# Residue replacements in a nanobody against a cupredoxin domain

The target is a cupredoxin domain-containing protein from Pseudolabrys taiwanensis.

Target sequence: MPLRFYRRVESGVRVMRLRQAILPTIALLGTMLFPAVAPAQQALGIVVQSRQFAPTQLRATADAPFTLKVTNLDANPIEFASAGLRVDRIVSPNTSVTIDVAALPRGRYTFVDVMHGSPQGVLILD

Starting nanobody sequence: QVQLVESGGALVQPGGSLRLSCAASGFTYRVPATRWYRQAPGKEREWVAGMASRTGITSYEDSVKGRFTISRDDARNTVYLQMNSLKPEDTAVYYCNVYSLTQYWGQGTQVTVSS

Backbone model:
Amino acid sequence: MPLRFYRRVESGVRVMRLRQAILPTIALLGTMLFPAVAPAQQALGIVVQSRQFAPTQLRATADAPFTLKVTNLDANPIEFASAGLRVDRIVSPNTSVTIDVAALPRGRYTFVDVMHGSPQGVLILD
Amino acid sequence: QVQLVESGGALVQPGGSLRLSCAASGFTYRVPATRWYRQAPGKEREWVAGMASRTGITSYEDSVKGRFTISRDDARNTVYLQMNSLKPEDTAVYYCNVYSLTQYWGQGTQVTVSS
């Protein structure tokens, strides 16, 4: 479904933050600790400069949430959008936004700067 | 069915002004992200100005900043490009472009800036 121009759905911030606790396992006989290390949430970065994305292709693990930091180094605002990632954000000049992206299946997910019609970028989840 | 129709292109003297219009039909909600492009003879089409879909925040190519203003009238489903202080190098066919899942293009309107 395309992003709607009206904010009729998803007006709330129902962000599901899944935090995994680290549970140390203590082996009484061996005194060895095997802590359960929570998987680090993936963090990806994209820079916009001269109306181009850098990088134009990113990779991340499918079926896991991640964060995406979009940094705008240009003097004009941009609108970073992706229907597949369910993202549509304004990034003011010389600033960054960090976007929480929910877990998505394996696939290729395009993103664009809809204000300028830049070349598309792609995020590969595998 | 989405349709975009540009109008307002004309022959004008250097220093003059024009207002281009882009009438959009086939959308049932707010006008989506809109952009203006231009193509001079023998050149590639270039981006001129853009307006964000929901906020209406604007952005301009450096050579037109301060001279061109993009705006919109949601009640009429129309986007405008006000062009002031026109120069011969602004001579081009101007195209309206709308992004909503995919791009939609108008047929263009000719602007000629000449003595």
């Amino acid at each position: 479904m395309p992003l709607r121009f009206y904010r009729r759905v998803e007006s709330g911030v129902r962000v599901m933050r899944l935090r995994q606790a680290i549970l140390p396992t203590i082996a009484l006989l061996g005194t060895m600790l095997f802590p359960a290390v929570a998987p680090a949430q993936q963090a990806l970065g994209i820079v916009v400069q001269s109306r181009q994305f850098a990088p134009t292709q990113l990779r991340a693990t499918a079926d896991a949430p991640f964060t995406l930091k979009v940094t705008n180094l240009d003097a004009n605002p941009i609108e970073f959008a992706s229907a597949g990632l369910r993202v549509d954000r304004i990034v003011s000049p010389n600033t960054s936004v960090t976007i929480d992206v929910a877990a998505l299946p394996r696939g290729r997910y395009t993103f664009v700067d809809v204000m300028h019609g830049s070349p598309q970028g792609v995020l590969i989840l595998d | 069915q989405v349709q975009l129709v540009e109008s307002g292109g004309a022959l004008v003297q250097p220093g003059g002004s024009l207002r281009l219009s882009c009438a959009a039909s086939g959308f049932t909600y707010r006008v989506p992200a809109t952009r203006w492009y231009r193509q001079a003879p023998g050149k590639e089409r270039e981006w001129v100005a853009g307006m964000a879909s929901r906020t209406g925040i604007t952005s301009y190519e450096d050579s037109v900043k301060g001279r061109f203003t993009i705006s919109r009238d949601d009640a009429r489903n129309t986007v405008y490009l006000q062009m002031n202080s026109l120069k011969p190098e602004d001579t081009a066919v101007y195209y309206c472009n709308v992004y909503s899942l995919t791009q939609y293009w108008g047929q263009g309107t000719q602007v000629t800036v000449s003595s």

All structures and binding effects are computed predictions, not measurements.

## 1. T28->F/S59->Y/S100->K

In the binder's CDR2, S59 hydrogen-bonds to and rests against target N76 and H116, while binder T28 and S100 have no steady partners. Predicted affinity decreases sharply, and no reliable binding pose emerges. Tyrosine may crowd the space around position 59. The starting design remains the current lead.

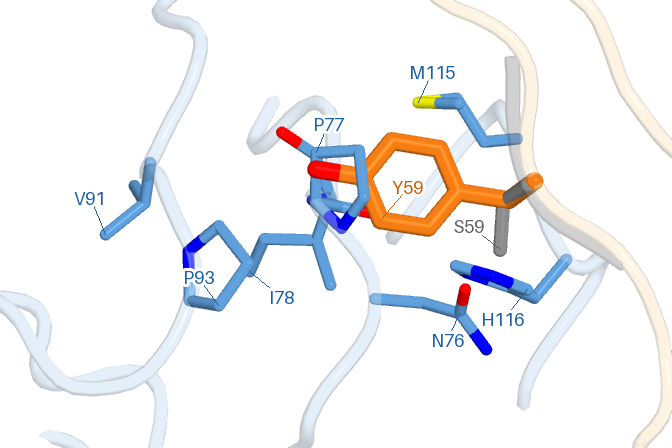
S59->Y, with the old side chain gray, the new one orange, and target residues including N76, M115 and H116 blue. Each close-up shows one of several predicted models, with close polar atoms joined by dashes; the text counts only contacts that most of the models share.

## 2. T28->W/Y29->R/S53->E

Of these binder residues, only S53 engages the target, hydrogen-bonding to its strand residue E79 through both backbone and side chain. The candidate is predicted to be harmful. E53 loses both bonds and only grazes target E79, plausibly because the two negative charges repel.

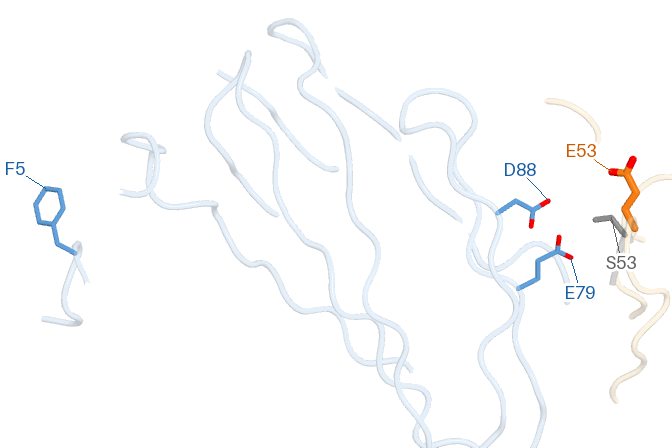
S53->E with target F5, E79 and D88.

## 3. G50->W/S53->Y/S59->Q

Within CDR2, G50 brushes target M115, while the serines bond to target E79, N76 and H116. Predicted affinity decreases. The binder adopts a different pose, where W50 hydrogen-bonds to target E79, W50 and Q59 lie against target I90, and Y53 has no steady partner. These contacts apparently do not make up for the original ones.

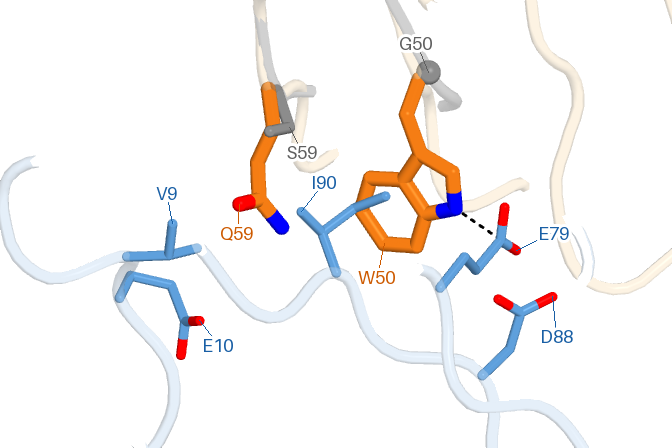
S59->Q and G50->W, with the old binder overlaid on the new pose, beside target E79, D88 and I90.

## 4. V31->P/R35->Y/S59->L

Binder R35 in CDR1 lies along the target loop from V114 to G117, hydrogen-bonding to the V114 backbone. S59 holds target N76 and H116, and V31 has no lasting contact. The replacements are predicted to be strongly deleterious, leaving no dependable pose. Tyrosine probably cannot reproduce arginine's flexible reach to the backbone, though L59 may also contribute.

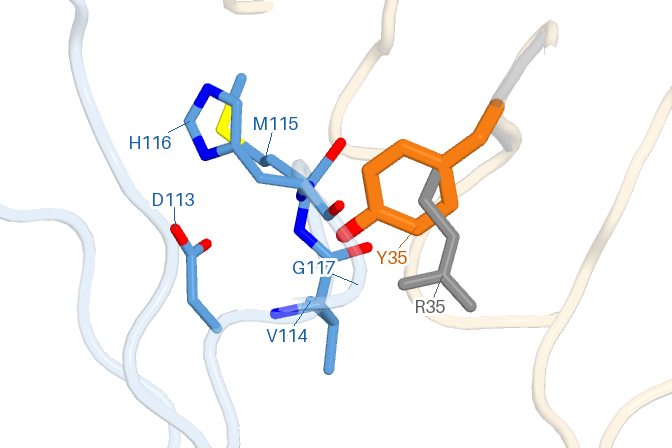
R35->Y beside target D113 through G117.

## 5. Y29->L/P32->M/S59->I

Binder Y29 and P32 lack steady contacts, whereas S59 bonds to target N76 and H116. This combination is predicted to be neutral and is not kept. I59 nestles against target N76, P77, M115 and H116, but binder I57 loses target I90 and binder K65 loses its bond to target N76. Added nonpolar contact may offset the missing hydrogen bonds.

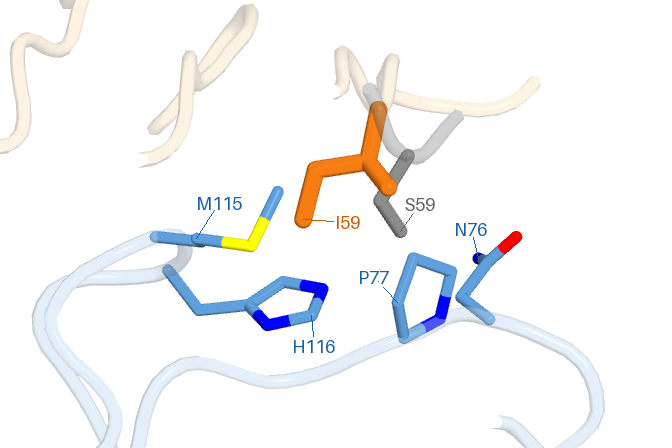
S59->I among target N76, P77, M115 and H116.

## 6. F27->Y/P32->L/A52->Y

A52 in CDR2 rests on target M115, while binder F27 and P32 are unengaged. Predicted affinity decreases steeply. Without a trustworthy pose the cause is uncertain, but an aromatic ring may be too large for position 52.

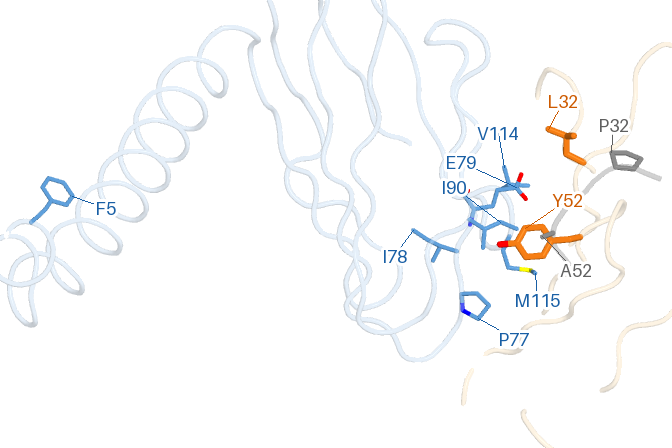
A52->Y and P32->L with target E79, I90, V114 and M115.

## 7. F27->Y/G50->V/A52->K

Binder A52 and, marginally, G50 touch target M115; F27 has no steady partner. The candidate is predicted to be very harmful and yields no credible pose. Lysine may bury a charge against nonpolar surface, and valine may need room that glycine does not.

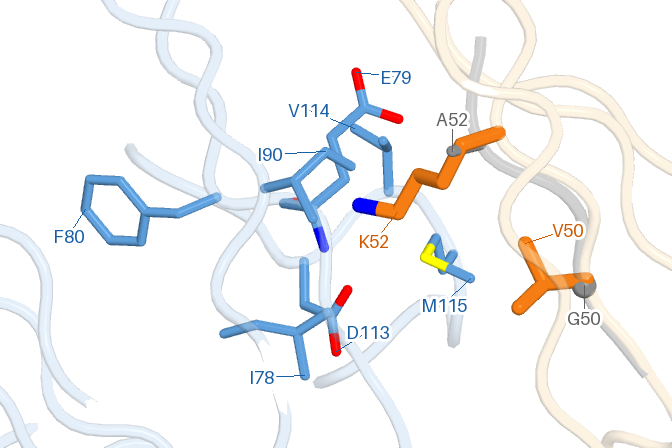
A52->K and G50->V near target E79, I90 and M115.

## 8. A52->L/T55->S/Y99->F

Binder A52 contacts target M115, T55 skims target I90, and Y99 in CDR3 covers target V112 and V114. Predicted affinity increases, and this candidate becomes the current lead.

L52 spans target E79, I90, V114 and M115, while S55 and F99 keep their predecessors' contacts. Binder W47 and S59 also settle against target M115, although A33 loses target V114 and S53 loses its bonds to target E79. Leucine filling a largely hydrophobic patch is the likeliest explanation, but no candidate tests it alone.

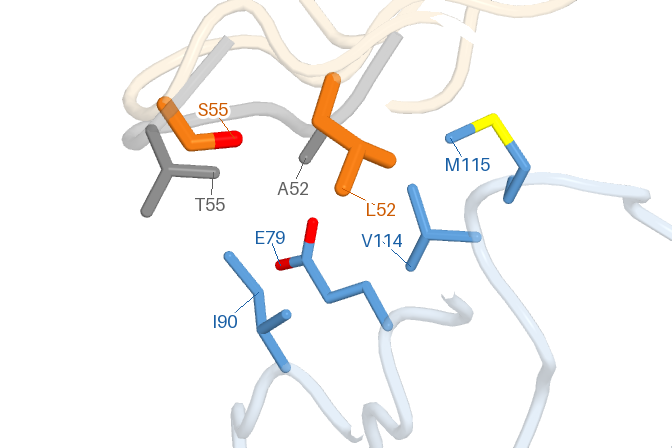
A52->L and T55->S with target E79, I90, V114 and M115.

## 9. L52->K/I57->L/S59->Y

Binder L52 fills that patch, I57 leans on target P77 and I90, and S59 meets target N76 and M115. These replacements are predicted to be severely deleterious, with no convincing pose. As earlier, a buried charge at 52 or crowding at 59 could be responsible.

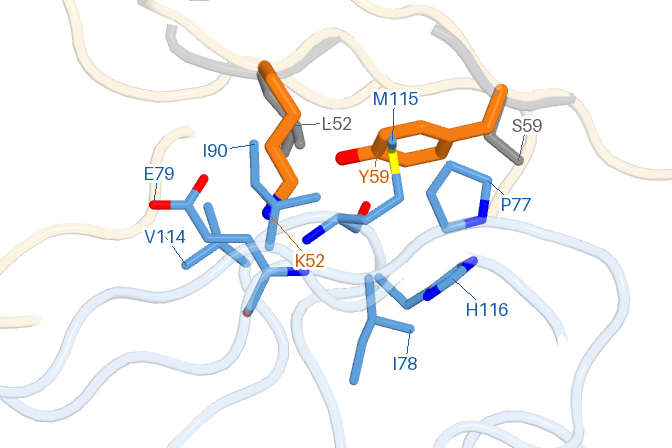
L52->K and S59->Y near target P77, I90, M115 and H116.

## 10. R35->W/T58->S/Q103->Y

Binder R35 bonds to the target V114 backbone, T58 grazes target M115, and Q103 is unengaged. Predicted affinity decreases greatly, and the binder has no clear placement. Exchanging arginine for a rigid, bulky ring seems more disruptive than the other two changes.

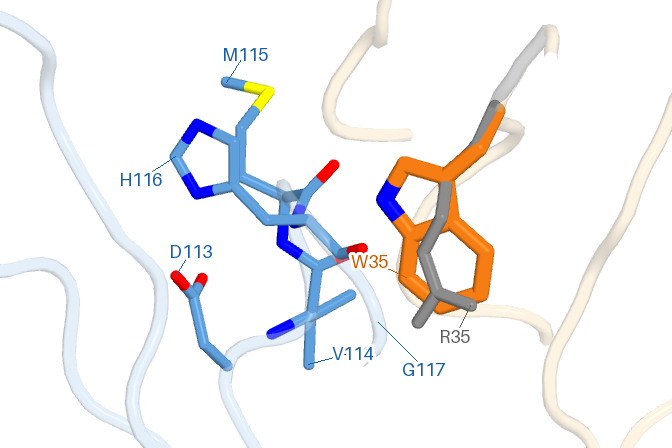
R35->W beside target D113 through G117.

## 11. T58->E/S59->L/F99->M

Binder T58 lightly touches target M115, S59 bonds to target N76, and F99 covers target V112 and V114. The set is predicted to be highly harmful and gives no reliable pose. Since isoleucine is tolerated at 59 in candidate 5, losing the hydroxyl seems an insufficient explanation. Leucine's shape, the added charge or the missing ring may matter.

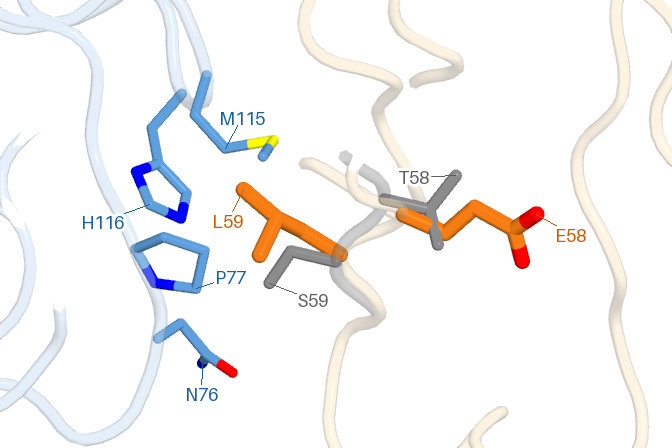
S59->L and T58->E with target N76, P77, M115 and H116.

## 12. T28->I/V31->I/P32->K

None of these CDR1 residues contacts the target steadily. The replacements are predicted to be beneficial, and all three enter the current lead. K32 just reaches target V114 and binder A33 regains its contact there, while R35 loses contact with target M115 and G117. I28 and I31 remain unengaged. Removing proline may let the loop settle differently, but the contacts do not clearly explain the gain.

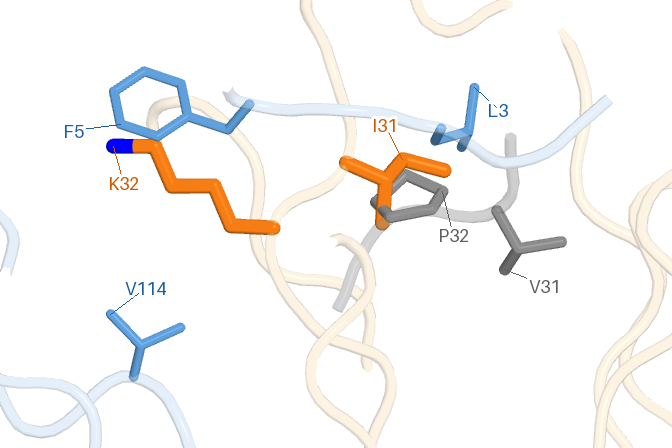
P32->K and V31->I with target L3, F5 and V114.

## 13. R54->H/S55->F/F99->W

Binder R54, initially salt-bridged to target D88, now has no steady partner. S55 skims target I90, and F99 covers target V112 and V114. Predicted affinity decreases. H54 gains contact with target I90, F55 loses it, and W99 retains both valines. The larger rings may fit less comfortably, though the contacts show no obvious cause.

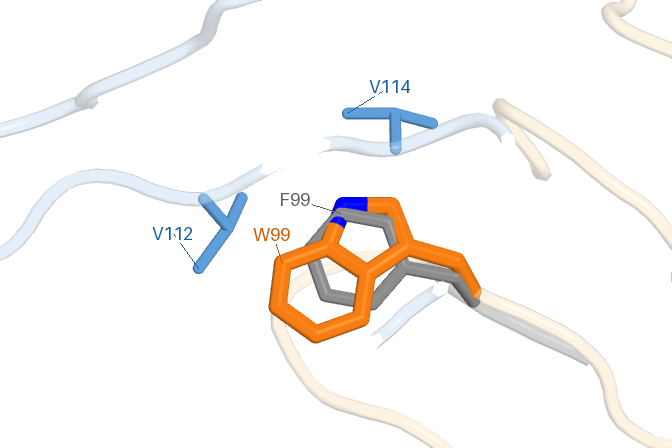
F99->W against target V112 and V114.

## 14. R35->Y/G50->N/F99->L

Binder R35 engages target H116 and the V114 backbone, G50 brushes target M115, and F99 sits on the two target valines. The candidate is predicted to be strongly deleterious. No dependable pose remains, which again suggests a need for arginine's backbone bond, although either accompanying replacement could share the blame.

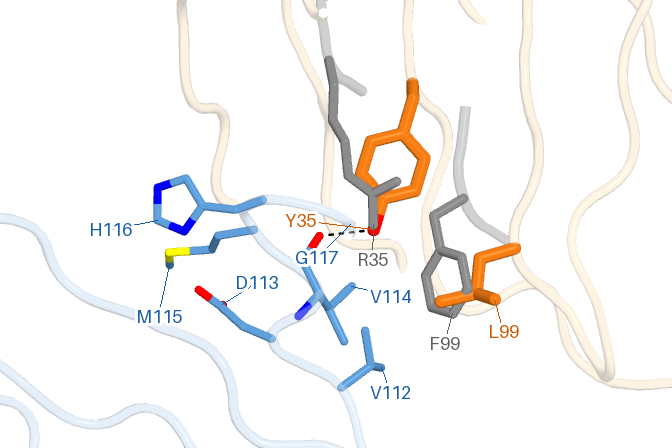
R35->Y and F99->L along target V112 through G117.

## 15. R54->K/S100->A/Q103->D

R54 in CDR2 and S100 and Q103 in CDR3 all lack lasting target contacts. Together the replacements are predicted to be helpful, making this the current lead. The new residues are equally unengaged, but binder R35 gains a hydrogen bond to the target M115 backbone, while S59 rests less closely on target N76. The benefit is presumably indirect.

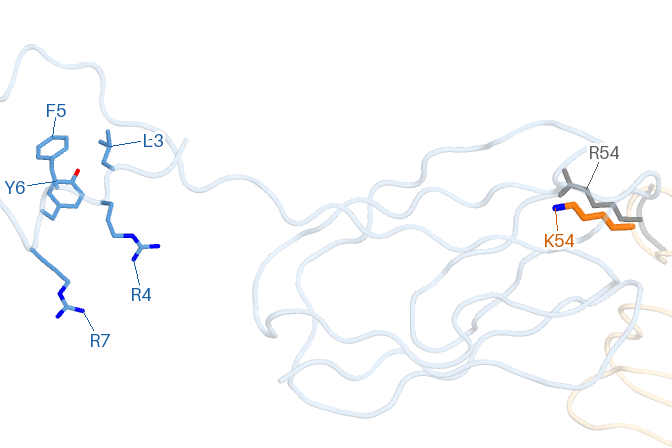
R54->K with target L3 through R7.

## 16. R35->S/L52->F/S55->T

Binder R35 now bonds to the backbones of target V114 and M115, L52 occupies the hydrophobic patch, and S55 grazes target I90. Predicted affinity decreases drastically, with no credible pose. Serine is probably too short to reach the target backbone, and phenylalanine may overfill position 52.

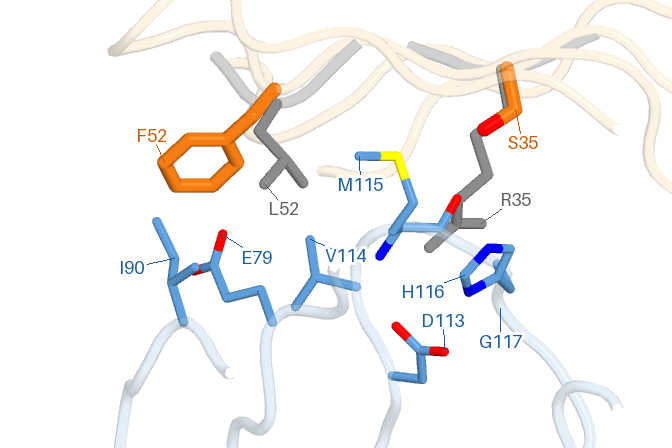
L52->F and R35->S with target E79, I90 and D113 through G117.

## 17. G50->I/S55->Y/I57->Q

Binder G50 and S55 lightly touch target M115 and I90, respectively, and I57 rests on target P77 and I90. This set is predicted to be very harmful, leaving the pose unresolved. Added bulk at 50 or 55, or a polar amide facing nonpolar partners at 57, could explain it.

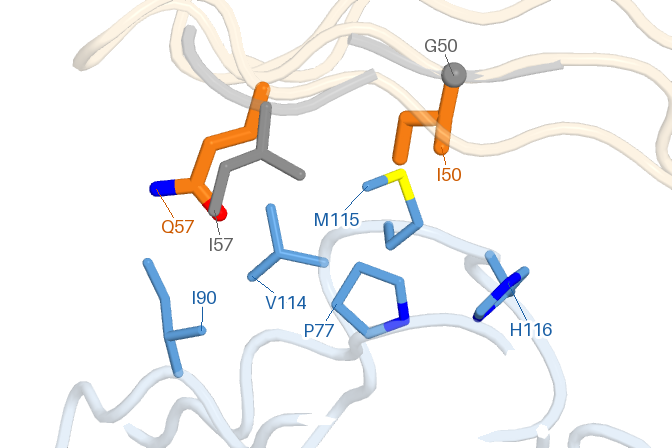
I57->Q and G50->I near target P77, I90 and M115.

## 18. K32->R/T34->M/K54->R

Binder K32 makes glancing contact with target D88 and V114, while T34 and K54 have no steady partners. Predicted affinity is essentially unchanged, so the current lead stands. R32 forms salt bridges with target E79 and D88 and lies against target V114, and S59 closes back onto target N76. The cost of stripping water from the charged groups may cancel their attraction.

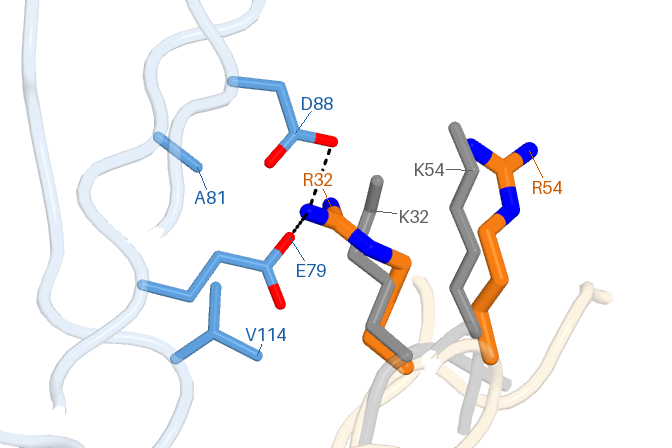
K32->R and K54->R with target E79, A81, D88 and V114.

## The final design and what the target favors

Candidate 15 is the best design, with a confidently modelled interface and much higher predicted affinity than the start. It accumulates T28->I/V31->I/P32->K/A52->L/R54->K/T55->S/Y99->F/S100->A/Q103->D.

Final sequence: QVQLVESGGALVQPGGSLRLSCAASGFIYRIKATRWYRQAPGKEREWVAGMLSKSGITSYEDSVKGRFTISRDDARNTVYLQMNSLKPEDTAVYYCNVFALTDYWGQGTQVTVSS

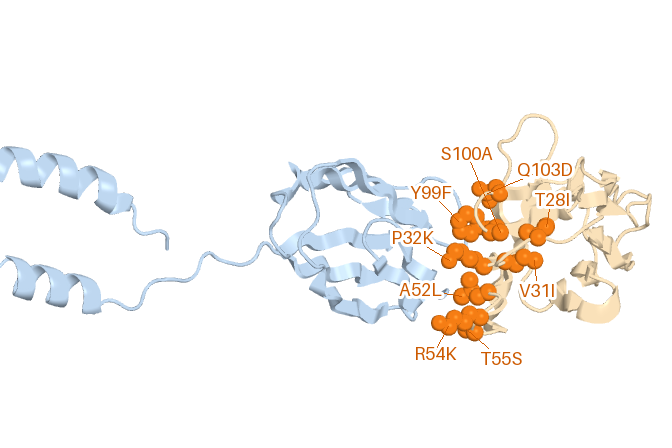
The final complex, with the target pale blue, the binder pale orange and side chains that differ from the start as orange spheres.

The predictions favor a binder that hydrogen-bonds to the target backbone from V114 to H116, using R35 and framework residues Y37 and W47. Around this anchor they favor well-fitted nonpolar side chains: leucine at 52 against target I90, V114 and M115, isoleucine at 57 on target P77 and I90, alanine at 33 on target V114, and phenylalanine at 99 over target V112 and V114. Binder S59, K65 and the Y60 backbone bond to target N76, although isoleucine appears tolerable at 59.

Because the replacements come in groups, warnings about single positions are inferences. The predictions disfavor replacing R35, enlarging G50, putting lysine or an aromatic ring at 52, placing an acid at 53 beside target E79, and using tyrosine or leucine at 59. Extra salt bridges bring no evident gain, and the favored designs keep the backbone anchor while refining the fit around it.